Q: The target is cellular retinoic acid binding protein, with this sequence: MVSIEGVYKRTKSDNYDAFLAEIGLNFLIRKAACMASSTLTISKSPEDKYTFKTETTMRTTSLEFKVGEDWVETMPGDNKVNCSATLEGNTLTIIQRPQDAPEKMITIVREFSDEGISVTMTIEKVVCKQFFTRQ

The starting nanobody, numbered sequentially, is: QVQLQESGGGLVQAGGSLRLSCAASGSISDFVVDGWYRQAPGKLRELVAAIANKISTDYADSVKGRFTISRDNAKNTVYLQMNSLKAEDTAVYYCNATSLYYFTPADYWGQGTQVTVSS

In silico complex, binder last:
């Protein structure tokens, strides 16, 4: 049995700059993002609502969702993103589809273990892999 | 809404110094990149200095060793210390800040402050 709730810190990252470049971020923004620390805190309410709180040196953000229920995130500039979450075994998959550019879909696969989370993020043909160590 | 306000511009003799300030106000104050750009009449806006993730600085070659970008995080204010000013530094200086929510950037710009260097 592997609990997904916990606190996790990013300890490995591969190809993150290329992933962010494919998203369309400029060099200065990519430099800032690649340098930032990242801590993910995952909690679940009694109503089975997950909260993914991400803390970086730059910003704290939160996603709230129920597995199997689609939702819409509103990003800066009123950019709306259609989101879905599925959980199969120890693998959580989140898909984010920008409403105005659905071809720029981002797939985030999180594989949970006792050691932490193996994260694979994909946009187009660019793949970034990260590892978040359980604290 | 985020608002950026520059101050500290003015007229200065060549070889002199000025310190520009850019104060940020509004609902979002955590920026991944802060920067100073400048635009002289008839020229394109160009990057002067940037600070990424509040610690990593980058400068245009024309200002290296003369200009220093810094940040006071408590005041959410970015500074540009300009020393050994030259006539070619004459321009309107704009501060810029970028926030990043997940993978979506938002850019904010000040209205600009004039710097004039007399020879």
């Amino acid at each position: 049995m592997v609990s997904i709730e916990g606190v996790y810190k990013r300890t490995k990252s591969d190809n993150y700059d290329a992933f962010l470049a494919e998203i369309g971020l400029n060099f200065l923004i990519r430099k800032a993002a690649c340098m930032a620390s990242s801590t993910l805190t995952i909690s679940k309410s009694p109503e089975d609502k997950y909260t993914f709180k991400t803390e970086t040196t730059m910003r704290t953000t939160s996603l709230e969702f129920k597995v199997g229920e689609d939702w819409v995130e509103t990003m800066p500039g009123d950019n709306k993103v259609n989101c879905s979450a599925t959980l199969e075994g120890n693998t959580l998959t989140i898909i984010q589809r920008p409403q105005d550019a659905p071809e720029k879909m981002i797939t985030i696969v999180r594989e949970f273990s006792d050691e932490g989370i193996s994260v694979t993020m994909t946009i187009e043909k660019v793949v970034c892999k990260q590892f978040f160590t359980r604290q | 809404q985020v608002q950026l306000q520059e101050s500290g511009g003015g007229l200065v003799q060549a070889g002199g110094s000025l310190r520009l300030s850019c104060a940020a106000s509004g609902s979002i104050s955590d920026f991944v990149v802060d920067g100073w750009y400048r635009q002289a009449p008839g020229k394109l806006r160009e990057l002067v200095a940037a600070i990424a993730n509040k610690i990593s600085t980058d400068y245009a070659d024309s200002v290296k060793g003369r200009f220093t970008i810094s940040r006071d995080n408590a005041k959410n204010t970015v500074y540009l210390q300009m020393n050994s000013l030259k006539a070619e530094d004459t321009a309107v200086y704009y501060c810029n800040a970028t926030s990043l929510y997940y993978f979506t950037p938002a850019d904010y710009w000040g209205q600009g402050t004039q710097v004039t260097v007399s020879s």

A: All structures and outcomes here are computed, not measured, with each design judged at its predicted interface.

Q: What does Y102E do to the binder?

A: It makes a far poorer predicted binder. In the starting design, our reference, Tyr102 of the CDR3 loop rests against target Leu63 and Met75. The mutant has no reliable pose, plausibly because a charged glutamate cannot replace an aromatic ring on that nonpolar surface.

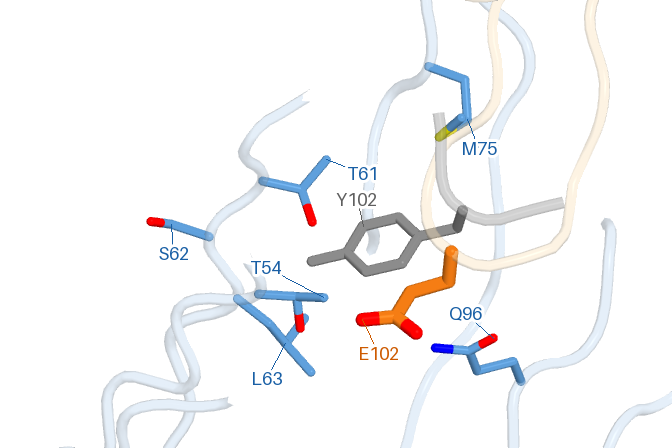
Y102E near target Leu63 and Met75, with the old side chain gray, the new one orange and target residues blue. These views use one predicted model apiece and draw its polar contacts as dashes; only those that persist from model to model count as bonds in the text.

Q: And L100F with Y102T?

A: The pair ranks far lower. Binder Leu100, also in CDR3, normally touches target Leu25 and Ile29, but now the complex cannot be modelled with confidence. Either crowding by phenylalanine or losing the tyrosine ring could be responsible.

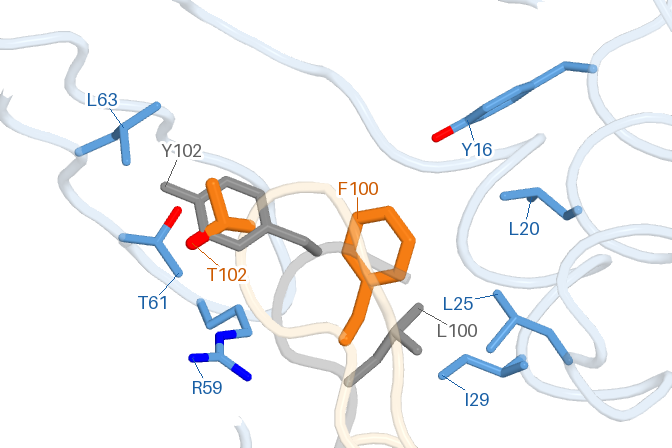
L100F and Y102T near target Leu25, Ile29 and Leu63.

Q: What about N53Q, in CDR2?

A: It is predicted to weaken binding greatly. Binder Asn53 sits against target Ala32 and hydrogen-bonds to Thr57. Glutamine carries the same amide one carbon farther out, which may not fit, though no dependable pose emerges to show why.

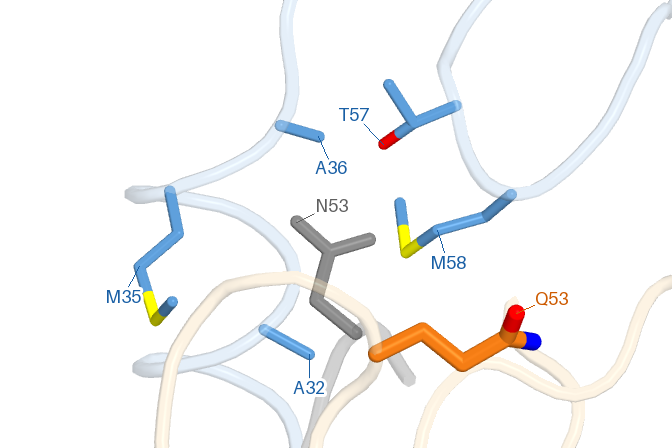
N53Q, laid onto the earlier design's pose, near target Ala32 and Thr57.

Q: How do N53L and D58E fare together?

A: They give a better predicted binder, which becomes the reference. Leu53 gives up the hydrogen bond but nestles among target Ala32, Met35, Ala36 and Met58, a nonpolar patch suited to leucine. Binder Asp58 only grazed target Leu28, whereas the longer Glu58 lies against it and forms a salt bridge with Lys31. Either mutation, or both, could supply the gain.

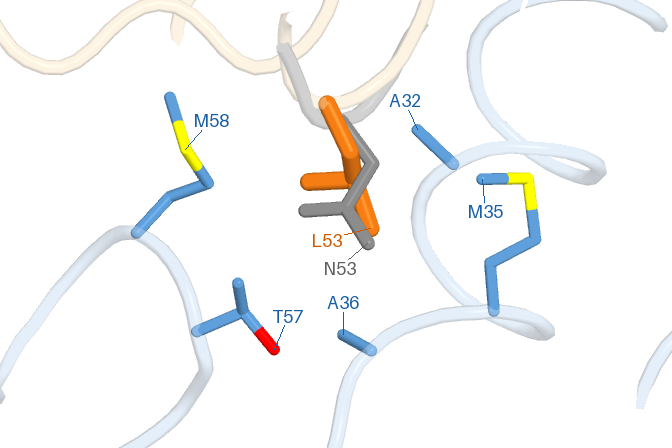
N53L beside target Ala32, Met35, Ala36 and Met58.

Q: L53R with Y102I?

A: This mutant ranks far lower and has no trustworthy pose. Arginine brings charge to Leu53's nonpolar patch. Isoleucine removes the hydroxyl and ring of Tyr102, which in this reference touches target Thr61, Leu63 and Met75 and hydrogen-bonds to the backbone of Ser62 and Leu63. Both could hurt.

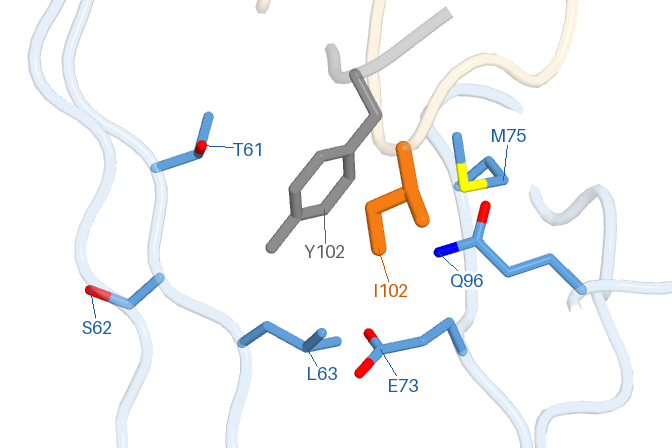
Y102I near target Thr61, Ser62, Leu63 and Met75.

Q: What happens with S56F?

A: It is predicted to destabilize the complex. Ser56, in CDR2, hydrogen-bonds to target Lys31 and touches Met35. Phenylalanine keeps only the Met35 contact, and a new one between binder Val32 and target Ala32 apparently does not compensate.

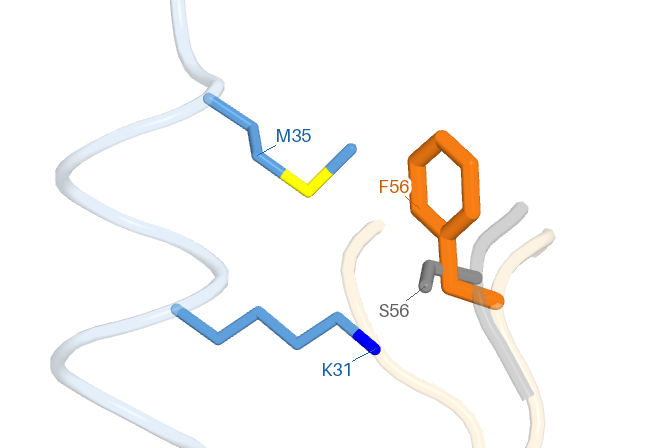
S56F beside target Lys31 and Met35.

Q: And F31P plus P105S?

A: The result is a poorer predicted binder. Phe31, in CDR1, only brushes target Met58, and proline makes no lasting contact. In CDR3, Pro105 lies against target Leu25, which serine scarcely reaches. Contacts shift both ways elsewhere, with binder Leu47 and Ala52 among those losing their hold. Moving prolines may reshape both loops.

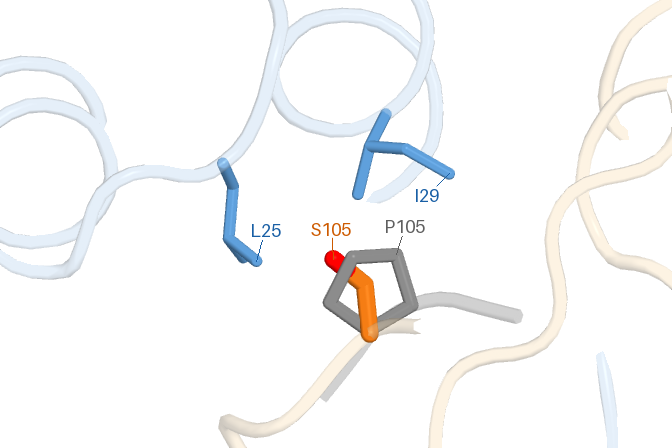
P105S near target Leu25 and Ile29.

Q: What does F31Y do alone?

A: It ranks lower. Like phenylalanine, tyrosine just skims target Met58. Binder Ala52 loses target Ala32 while binder Phe103 gains Met121, but these contacts do not clearly explain the drop.

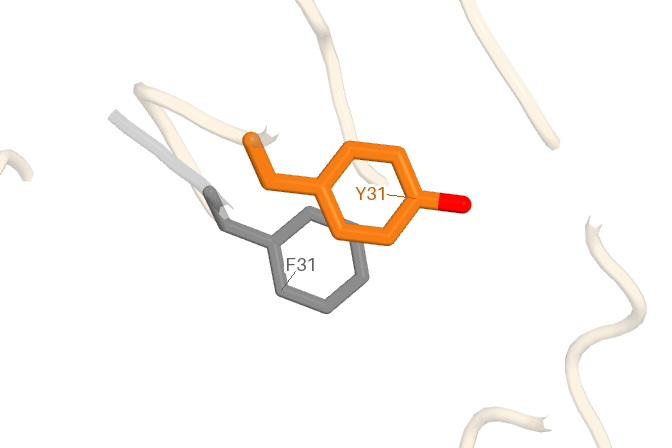
F31Y, with no target residue close enough to be drawn.

Q: How about F103V?

A: Predicted binding is much weaker. Phe103, in CDR3, fits among target Phe19, Leu20, Ile23 and Ile106. Valine is hydrophobic too, but probably too short to fill that pocket, and the mutant's placement becomes uncertain.

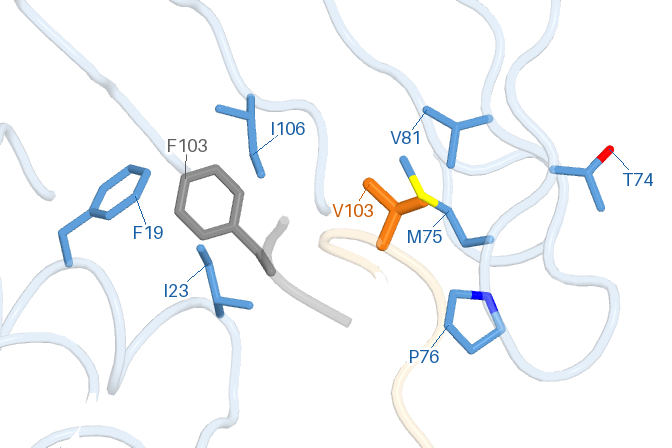
F103V, laid onto the earlier design's pose, near target Phe19, Ile23 and Ile106.

Q: L53I with Y102D?

A: That is a far poorer predicted binder, without a credible pose. Isoleucine preserves the nonpolar character of binder position 53, while aspartate puts a charge where Tyr102 meets target Leu63 and Met75. Given Y102E, aspartate is the likelier cause, though neither mutation is isolated.

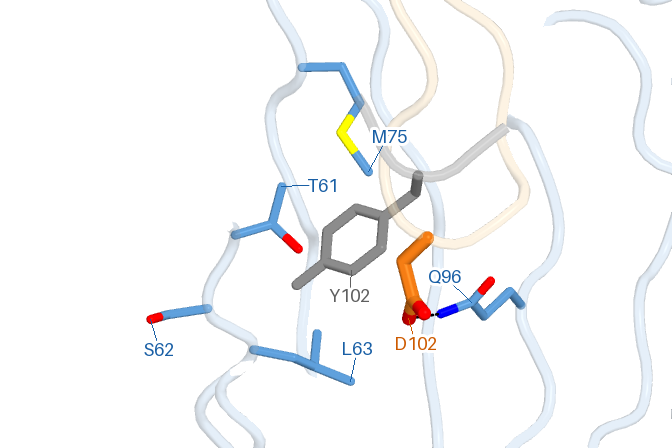
Y102D near target Thr61, Leu63 and Met75.

Q: And L53M with Y102K?

A: These are predicted to destabilize the complex severely, and no convincing arrangement appears. Methionine could suit the patch around target Met35, but flexible, charged lysine lacks Tyr102's flat face. Losing that ring may again be enough, so methionine's own effect stays unknown.

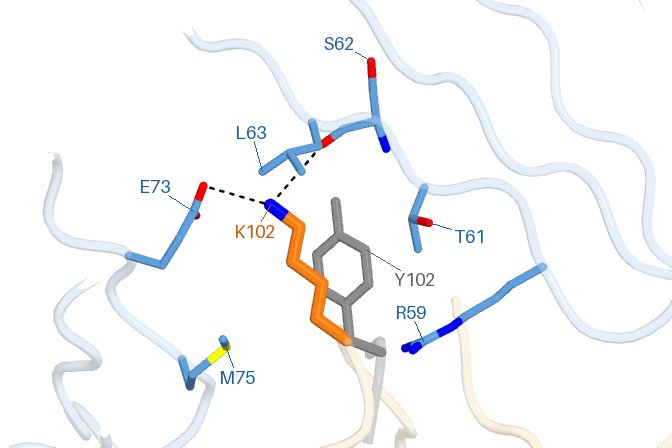
Y102K near target Thr61, Leu63 and Met75.

Q: What comes of A50P?

A: It ranks far lower, with no well-defined pose. Ala50, at the start of CDR2, touches target Leu28. Proline restricts the backbone and lacks an amide hydrogen, so it may distort the binder strand supporting this contact.

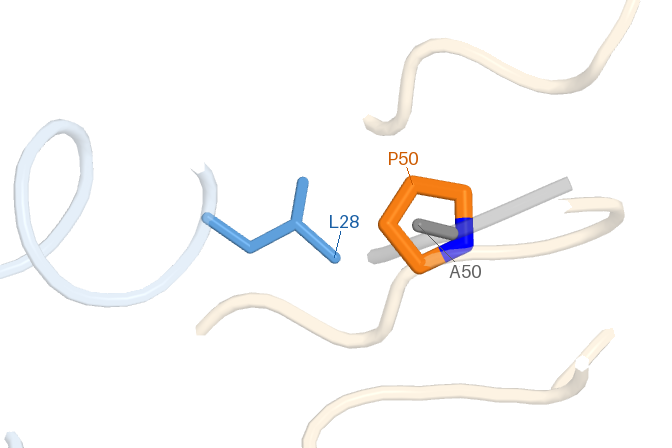
A50P beside target Leu28.

Q: And A52L?

A: It is predicted to strengthen binding and joins the reference. Binder Ala52 touches only target Ala32, while leucine also reaches Lys31. Covering more of this helix seems to outweigh the loss of binder Ser56's hydrogen bond to Lys31. That bond alone may therefore not explain S56F.

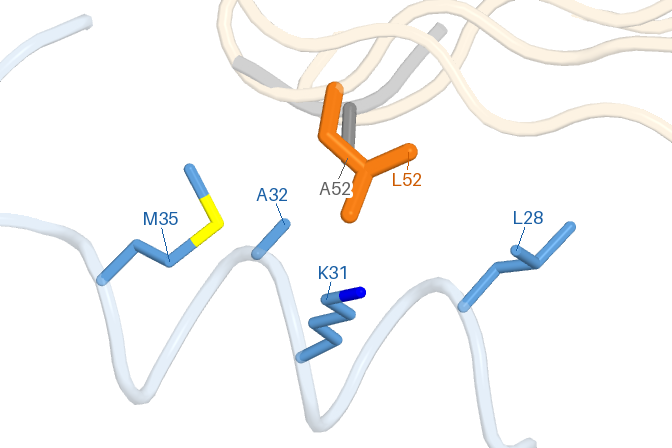
A52L beside target Leu28, Lys31, Ala32 and Met35.

Q: What about E58V with Y101V?

A: The mutant ranks about level, so the reference stays. Binder Val58 trades the Lys31 salt bridge for contact with target Leu28. In CDR3, Val101 keeps target Arg59 and Pro76 but loses Thr61 and Met75, while binder Ala106 settles against Pro76. Both positions seem tolerant, although opposing effects could cancel.

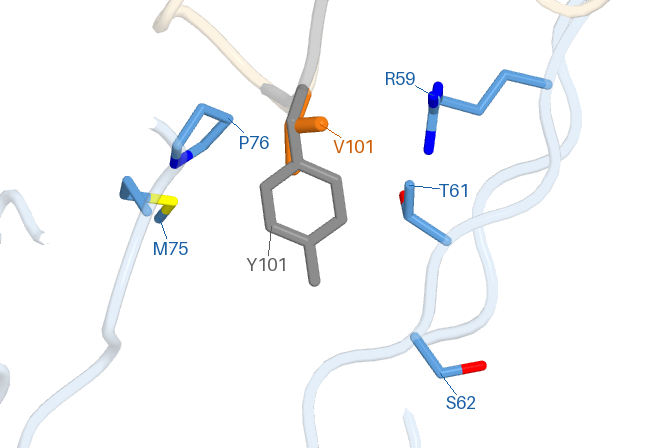
Y101V near target Arg59, Thr61, Met75 and Pro76.

Q: L53P with T104V?

A: Together they make a much poorer predicted binder. Pro53 hardly reaches target Met58 and abandons the rest of leucine's patch, even as binder Ile55 picks up Ala32 and Met35. In CDR3, Val104 keeps threonine's contact with target Met75 but exchanges Pro76 for Asn79. Proline looks the more disruptive, though that is an inference.

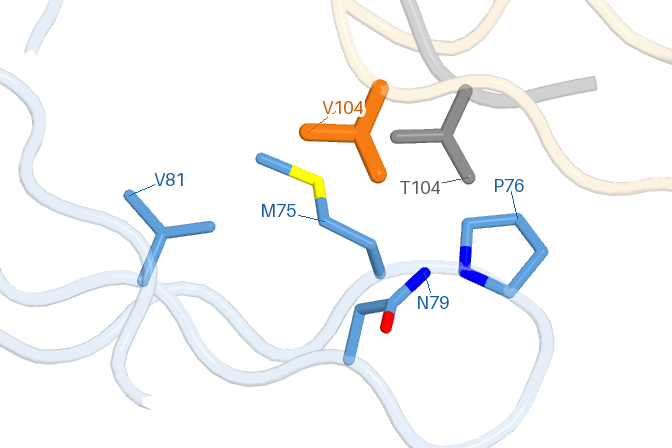
T104V near target Met75, Pro76 and Asn79.

Q: And T104V with P105R?

A: This pair is predicted to weaken binding. Val104 again loses target Pro76, while Arg105 keeps Leu25 and adds Ile29. Binder Tyr102 swaps its hydrogen bond to the target's Ser62 backbone for one to Gln96. Either mutation may shift CDR3 unfavorably.

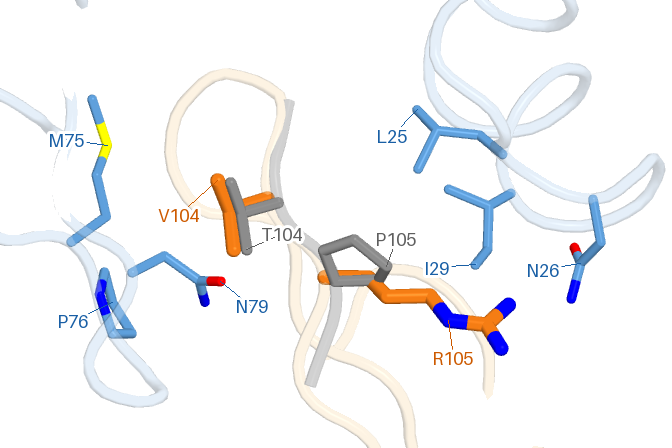
T104V and P105R near target Leu25, Ile29, Met75 and Pro76.

Q: How do V32I and A106Q fare?

A: They rank higher and are carried forward. In CDR1, Val32 only grazes target Ala32, whereas the larger isoleucine presses against Ala32 and Ala33. Gln106 likewise firms up alanine's faint contact with target Pro76. Binder Tyr102 loses Leu63, but closing these gaps apparently matters more. The credit cannot be divided.

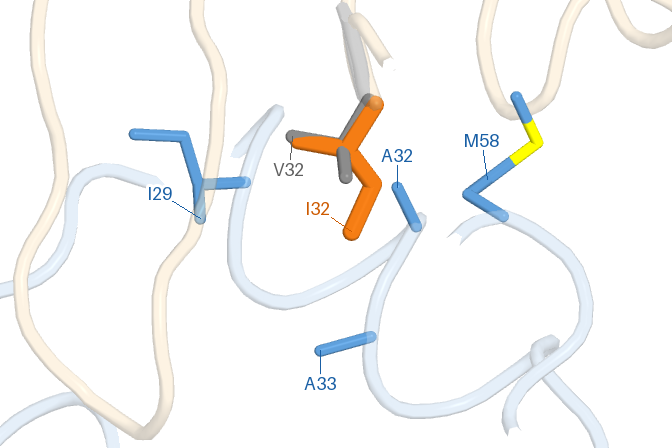
V32I near target Ile29, Ala32, Ala33 and Met58.

Q: Which design is best overall?

A: The one combining V32I, A52L, N53L, D58E and A106Q, which ranks far above the start and has a confidently predicted interface: QVQLQESGGGLVQAGGSLRLSCAASGSISDFIVDGWYRQAPGKLRELVAAILLKISTEYADSVKGRFTISRDNAKNTVYLQMNSLKAEDTAVYYCNATSLYYFTPQDYWGQGTQVTVSS

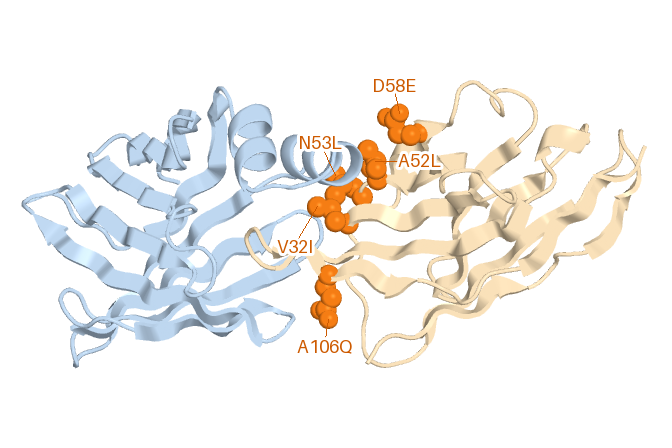
The final complex, with the target pale blue, the binder pale orange and side chains differing from the start as orange spheres.

Q: What does this target want from a binder?

A: The predictions favor two aromatic anchors in CDR3: Phe103 in the pocket by target Phe19, Leu20, Ile23 and Ile106, and Tyr102 against target Thr61 and Met75, hydrogen-bonding to the neighboring backbone. Binder Leu100, Thr104 and Pro105 appear worth keeping around them.

Along the target helix from Leu28 to Met35, they favor close-fitting aliphatic side chains: Leu52 and, on evidence from paired mutations, Ile32 and Leu53. Binder Glu58 can pair with target Lys31 and binder Gln106 can cover Pro76, though the salt bridge seems dispensable.

They disfavor shrinking Phe103 or replacing Tyr102, and, elsewhere in the binder, tyrosine at 31, glutamine at 53, phenylalanine at 56 and new prolines, most clearly at 50.